The target is the S23 ribosomal protein, with this sequence: MSDINDFKDLRIWQKGMDIAEQCYFLTKLFPKDELYGMVQQIRRSAASIPANIAEGYGRRYTAEYVRFLNIAQGSVNELETHLILSRRVRLCEEKDLEMIVNLLKEESRMIISLIKKLEN

The starting binder is a nanobody, numbered sequentially along its chain: QWQLVESGGGLVQAGGSLRLSCTASGFRVSDKDMGWYRQTAGNEREWVAFIDFLGDTEYADSVKGRFTISRDNAKNTVYLQMNSLKPEDTAVYYCAASRILGYSFRRGFDYWGQGTPVTVSS

All structures and effects on binding described here are a model's predictions, plausible but not measured.

What happens when the binder's Ser104, in the CDR3 loop, is changed to Asn? The mutant ranks worse than the starting design, which remains the baseline. Asn keeps the backbone hydrogen bond that Ser makes with the target's Asp9, and it also reaches the target's Gln14, resting against it and forming a hydrogen bond. Next door, however, the binder's Tyr103 loses its hydrogen bond to the backbone of target Ile4. A new contact is evidently no guarantee of a better design.

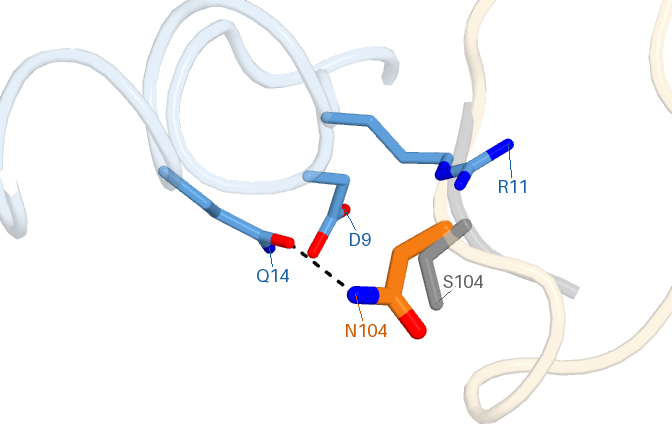
Ser104 to Asn, with the old side chain in gray, the new one in orange, and the target's Asp9, Arg11 and Gln14 in blue. These views use one predicted model apiece and draw its polar contacts as dashes; only those that persist from model to model count as bonds in the text.

What if the binder takes two mutations together, Asp33 to Gln in CDR1 and Gly102 to Ala in CDR3? The pair ranks far worse and is dropped. In the baseline, both positions hold the target's Arg11, Asp33 through a salt bridge and Gly102 through a hydrogen bond between backbones. The mutant cannot be placed reliably on the target. Losing a negative charge beside arginine is a plausible cause, but the effects of the two mutations cannot be separated.

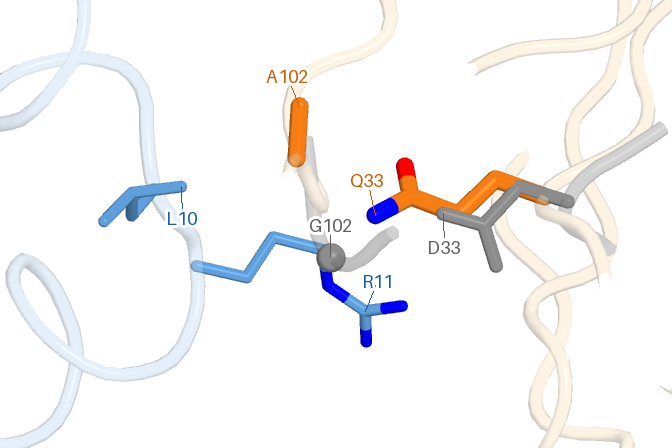
Asp33 to Gln and Gly102 to Ala, shown with the target's Leu10 and Arg11.

How does the binder fare with Asp31 to Pro, in CDR1? It ranks far worse than the baseline. Asp31 forms a salt bridge with the target's Lys117, whereas the mutant has no dependable predicted pose. Proline removes the charge and restricts the backbone, so it may both break the pairing and distort the loop.

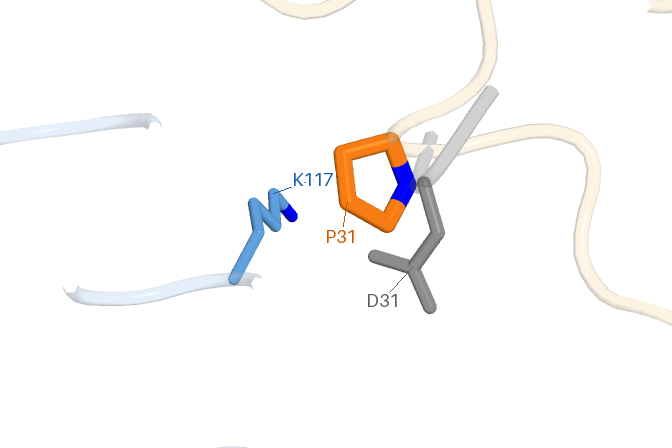
Asp31 to Pro beside the target's Lys117, with the mutant laid onto the baseline's pose.

What comes of Leu54 to Ile, in the binder's CDR2? This mutant ranks better and becomes the baseline. Leu lies against Arg109, Met110 and Ser113 on a target helix, and Ile keeps the contacts with Met110 and Ser113. The binder's Tyr103 also loses its hydrogen bond to target Ile4, so that loss alone is unlikely to explain the earlier Asn104 result. Ile branches closer to the backbone and may sit more comfortably here, but the contacts do not account for the gain.

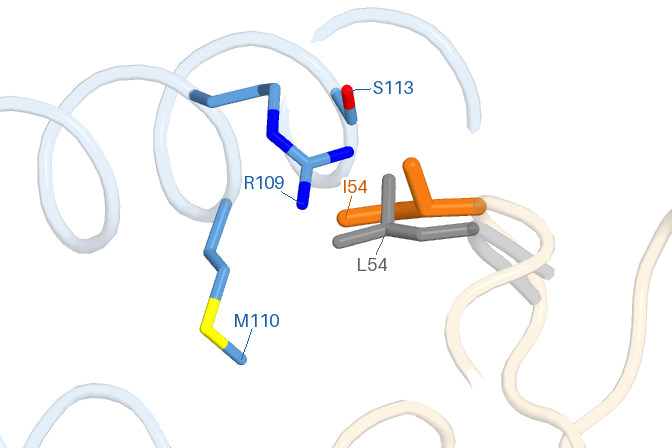
Leu54 to Ile, with the target's Arg109, Met110 and Ser113.

With Ile54 in place, what do Gly102 to Phe and Phe105 to Pro do in the binder's CDR3? Together they rank better, and both are carried forward. Phe102 keeps glycine's backbone hydrogen bond with the target's Arg11 and adds a ring that settles against target Arg11, Ile12, Met110 and Leu114. Position 105 makes no lasting contact as either Phe or Pro.

Elsewhere, the binder's Ser30 loses its backbone hydrogen bond to target Lys117, while its Phe53 and Ile54 ease away from target Leu114 and Ser113, respectively. Covering a largely hydrophobic patch with an aromatic ring probably outweighs these losses, although proline could also contribute by shaping the loop, and neither mutation is tried alone.

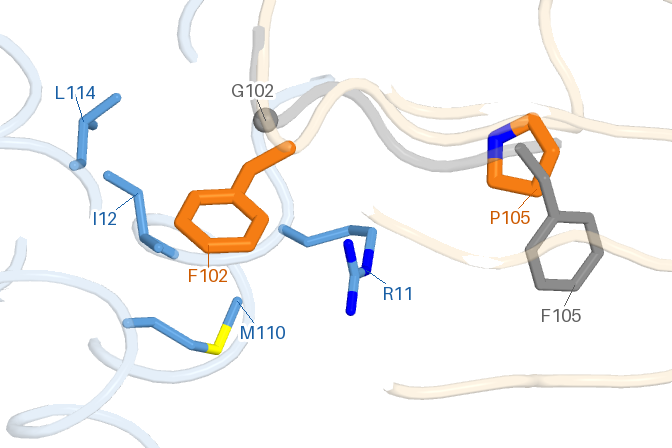
Gly102 to Phe and Phe105 to Pro, with the target's Arg11, Ile12, Met110 and Leu114.

What is the effect of adding a hydroxyl to the binder's CDR2, through Phe53 to Tyr? The design ranks worse, so Phe stays. Both rings rest against the target's Ser113 and Lys117, and the contacts offer no clear explanation. One possibility is that the hydroxyl gives up some contact with water without finding a hydrogen bond partner on the target.

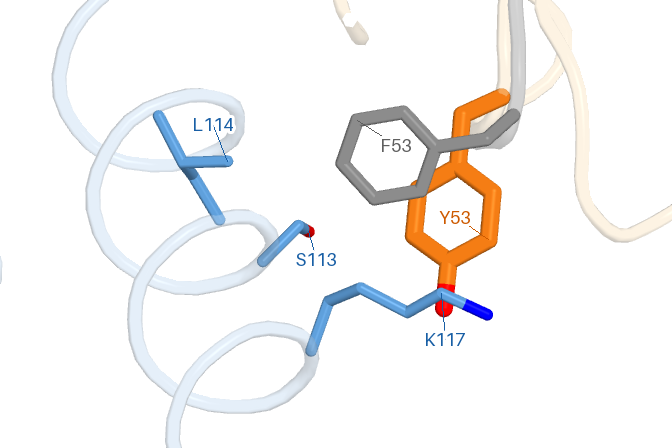
Phe53 to Tyr, near the target's Ser113, Leu114 and Lys117.

Suppose the binder's CDR2 instead receives Asp52 to Val and Ile54 to Trp: where does that mutant land? It ranks far worse, and the baseline stands. Before the mutations, Asp52 forms a salt bridge with target Arg11, and Ile54 only grazes target Arg109, Met110 and Ser113. Afterward, no trustworthy arrangement of the complex emerges. The missing charge, the bulk of tryptophan or both could be responsible.

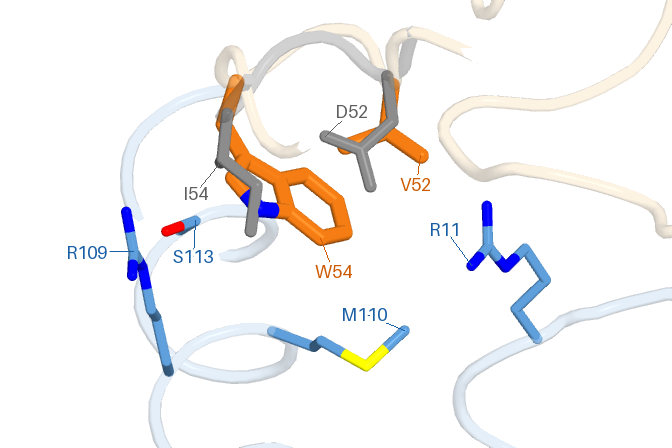
Asp52 to Val and Ile54 to Trp, with the target's Arg11, Arg109, Met110 and Ser113.

How about combining Phe50 to Gln with Phe53 to Tyr, again in the binder's CDR2? This combination ranks far worse. Phe50 lies against the target's Arg11, which Gln hardly reaches, while Tyr53 keeps the contacts with target Ser113 and Lys117. Since Tyr53 alone is a smaller setback on the same baseline, Gln50 probably adds to the damage. A flat aromatic face can support an arginine side chain in a way that a flexible amide may not.

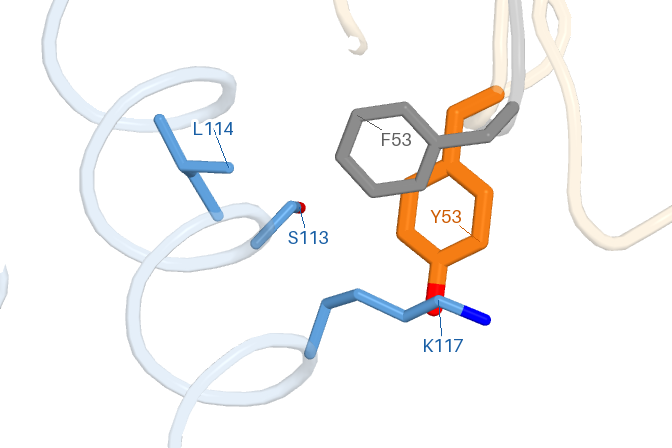
The Phe53 to Tyr mutation of this pair, with the target's Ser113, Leu114 and Lys117.

What does Ile100 to Tyr do in the binder's CDR3? It leaves the design ranking far worse. Ile lightly brushes the target's Leu10 and Tyr57, whereas the new Tyr makes only a glancing contact with target Asn5. The binder's Tyr103 also switches its hydrogen bond from target Asp9 to target Tyr57. These shifts suggest that the larger side chain changes how the loop sits.

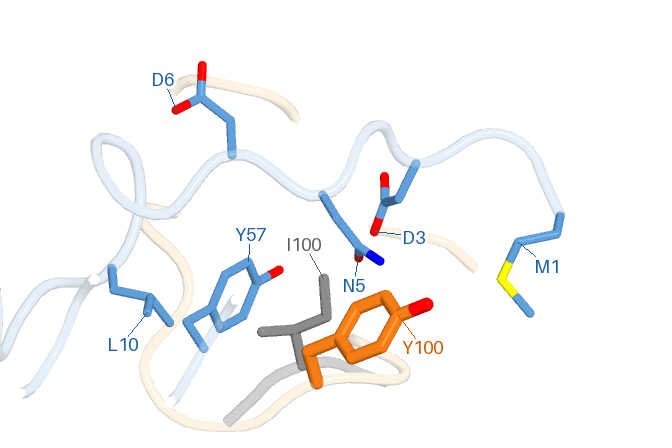
Ile100 to Tyr, among target residues including Asn5, Leu10 and Tyr57.

And if the mutation at that binder position is Ile100 to Leu? The result is again far worse, and Ile is retained. Leu trades the light contacts with target Leu10 and Tyr57 for a closer one with target Asn5. The binder's Tyr103 also meets Asn5 and once more loses its hydrogen bond to target Asp9. Leu and Ile are the same size, so bulk cannot explain both results. Isoleucine's branch near the backbone may help set the shape of the loop.

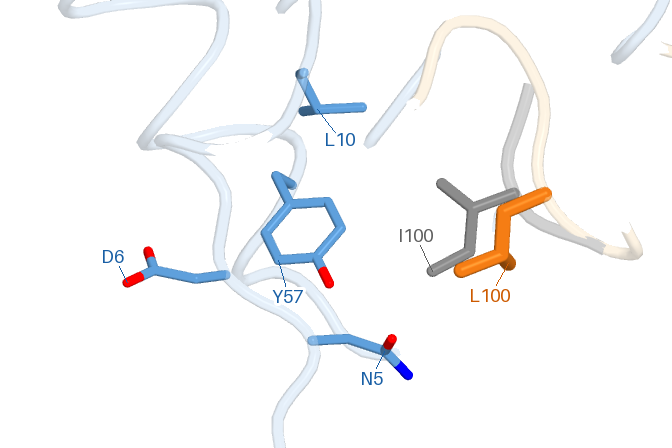
Ile100 to Leu, with the target's Asn5, Asp6, Leu10 and Tyr57.

Where does Ser104 to Asp, in the binder's CDR3, place the design? It ranks better, giving a new baseline. Ser sits against the target's Asp9 and shares a backbone hydrogen bond with it. Asp keeps that bond but leans on the target's Gln14, with which it also forms a hydrogen bond.

Asn makes these same contacts yet ranks worse, so reaching Gln14 is not the whole explanation. The negative charge may suit the neighborhood of the target's Arg11, although no salt bridge from this position is predicted and the two mutants are built on different baselines.

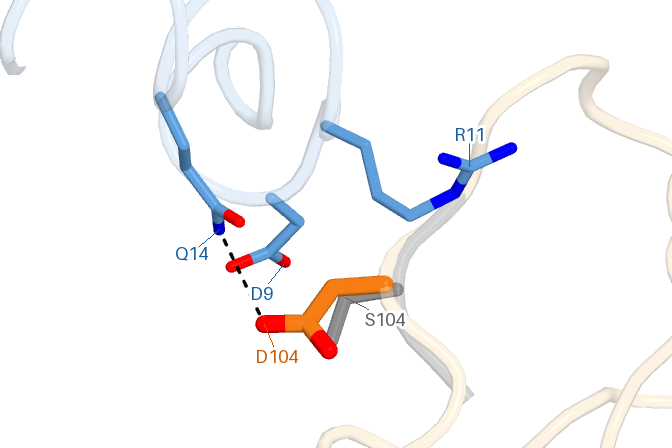
Ser104 to Asp, with the target's Asp9, Arg11 and Gln14.

What follows from Ile54 to Val, in the binder's CDR2? The ranking is essentially unchanged, and the baseline keeps Ile. In the current baseline Ile rests on the target's Ser113, while the shorter Val only skims Ser113 and Arg109. Meanwhile, the binder's Phe53 regains contact with target Leu114, which may offset the looser fit.

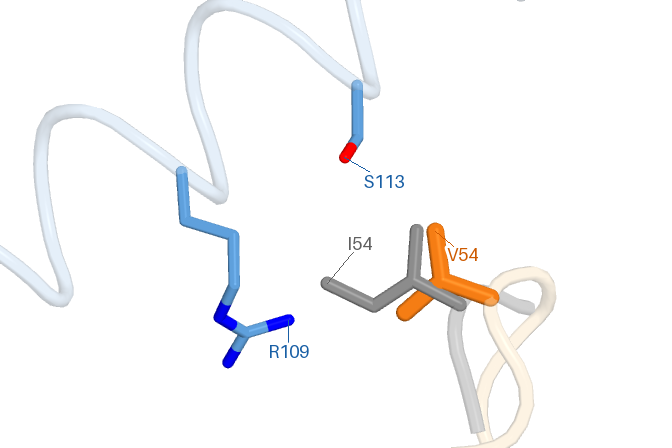
Ile54 to Val, beside the target's Arg109 and Ser113.

How does the binder respond to Phe102 to Gln together with Asp104 to His, both in CDR3? The mutant ranks far worse and is set aside. Both positions keep their backbone hydrogen bonds, but their side chains change partners. Gln102 forms a hydrogen bond with target Arg11 and gives up the ring's contacts with target Ile12, Met110 and Leu114. His104 leaves target Gln14 to lie against Arg11.

The binder also gains a salt bridge from Glu58 to target Arg11 and a contact from Phe53 to target Leu114. These additions apparently cannot make up for the lost hydrophobic cover, the lost acidic side chain or both.

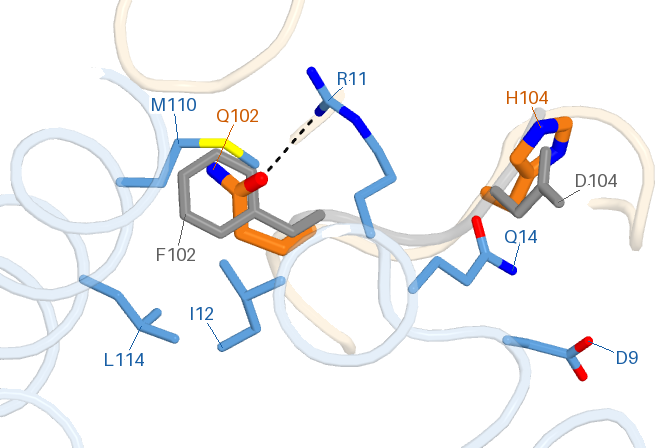
Phe102 to Gln and Asp104 to His, with the target's Asp9, Arg11, Ile12, Gln14, Met110 and Leu114.

What about Tyr103 to Gln, in the same binder loop? It ranks about level with the baseline, so Tyr stays. Tyr lies against the target's Asp9 and forms a hydrogen bond with it, while Gln makes only faint contact with target Asp9 and Arg11. The binder's Phe102 gains contact with Arg11, perhaps in compensation. The hydrogen bond from Tyr103 thus looks dispensable here, which cautions against blaming the position 100 results on its loss alone.

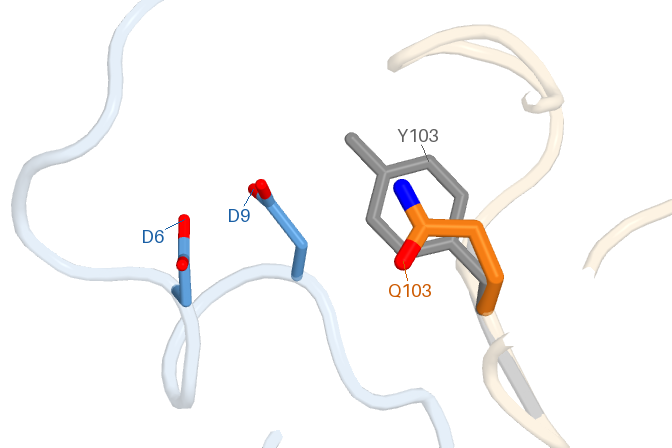
Tyr103 to Gln, near the target's Asp6 and Asp9.

What happens with Asp104 to Thr, in the binder's CDR3? This mutant ranks worse, and Asp is kept. Thr preserves the backbone hydrogen bond with target Asp9 and rests against that residue, much as Ser does, but it loses the interactions with target Gln14. This fits the idea that the position benefits from a side chain that both reaches Gln14 and carries a negative charge.

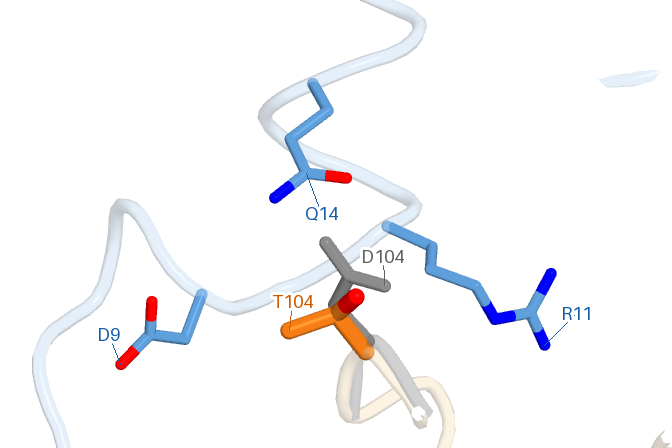
Asp104 to Thr, with the target's Asp9, Arg11 and Gln14.

The best design in the series carries Leu54 to Ile, Gly102 to Phe, Ser104 to Asp and Phe105 to Pro. It ranks far better than the starting design, and its interface is predicted with confidence.

Its sequence is: QWQLVESGGGLVQAGGSLRLSCTASGFRVSDKDMGWYRQTAGNEREWVAFIDFIGDTEYADSVKGRFTISRDNAKNTVYLQMNSLKPEDTAVYYCAASRILFYDPRRGFDYWGQGTPVTVSS

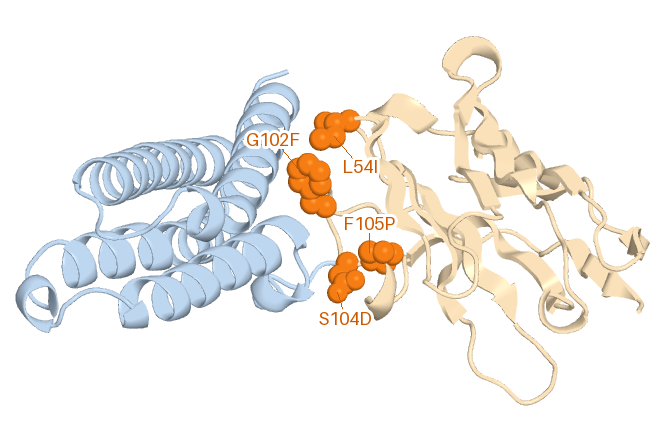
The whole final complex, with the target in pale blue, the binder in pale orange and the side chains that differ from the start as orange spheres.

For this target, the predictions favor a binder that meets positive charges with acidic side chains: Asp31 for the target's Lys117, Asp52 for its Arg11 and Asp56 for its Arg109. The binder's Arg107 makes the reverse pairing with target Asp9. Backbone hydrogen bonds from binder positions 102 and 104 hold CDR3 to target Arg11 and Asp9, and Asp is the preferred side chain among those tried at 104, where it reaches target Gln14.

The predictions also favor nonpolar side chains against the target's helices. The binder's Phe102, introduced alongside Pro105, covers target Ile12, Met110 and Leu114, and its Leu101 meets target Leu114 and Lys117. Its Phe50 supports target Arg11, while its Phe53 lies over target Ser113 and Lys117. Binder position 54 does about equally well with Ile or Val, position 100 favors Ile despite its light contact, and position 103 accepts Tyr or Gln.

On the binder, the predictions argue against Pro at 31, Tyr at 53, Leu or Tyr at 100, and Asn or Thr at 104. They also disfavor the paired mutations that remove Asp33, Phe50, Asp52 or Phe102, though the blame there may be shared. Overall, they favor keeping the charge pairs and aromatic contacts intact over simply adding hydrogen bonds.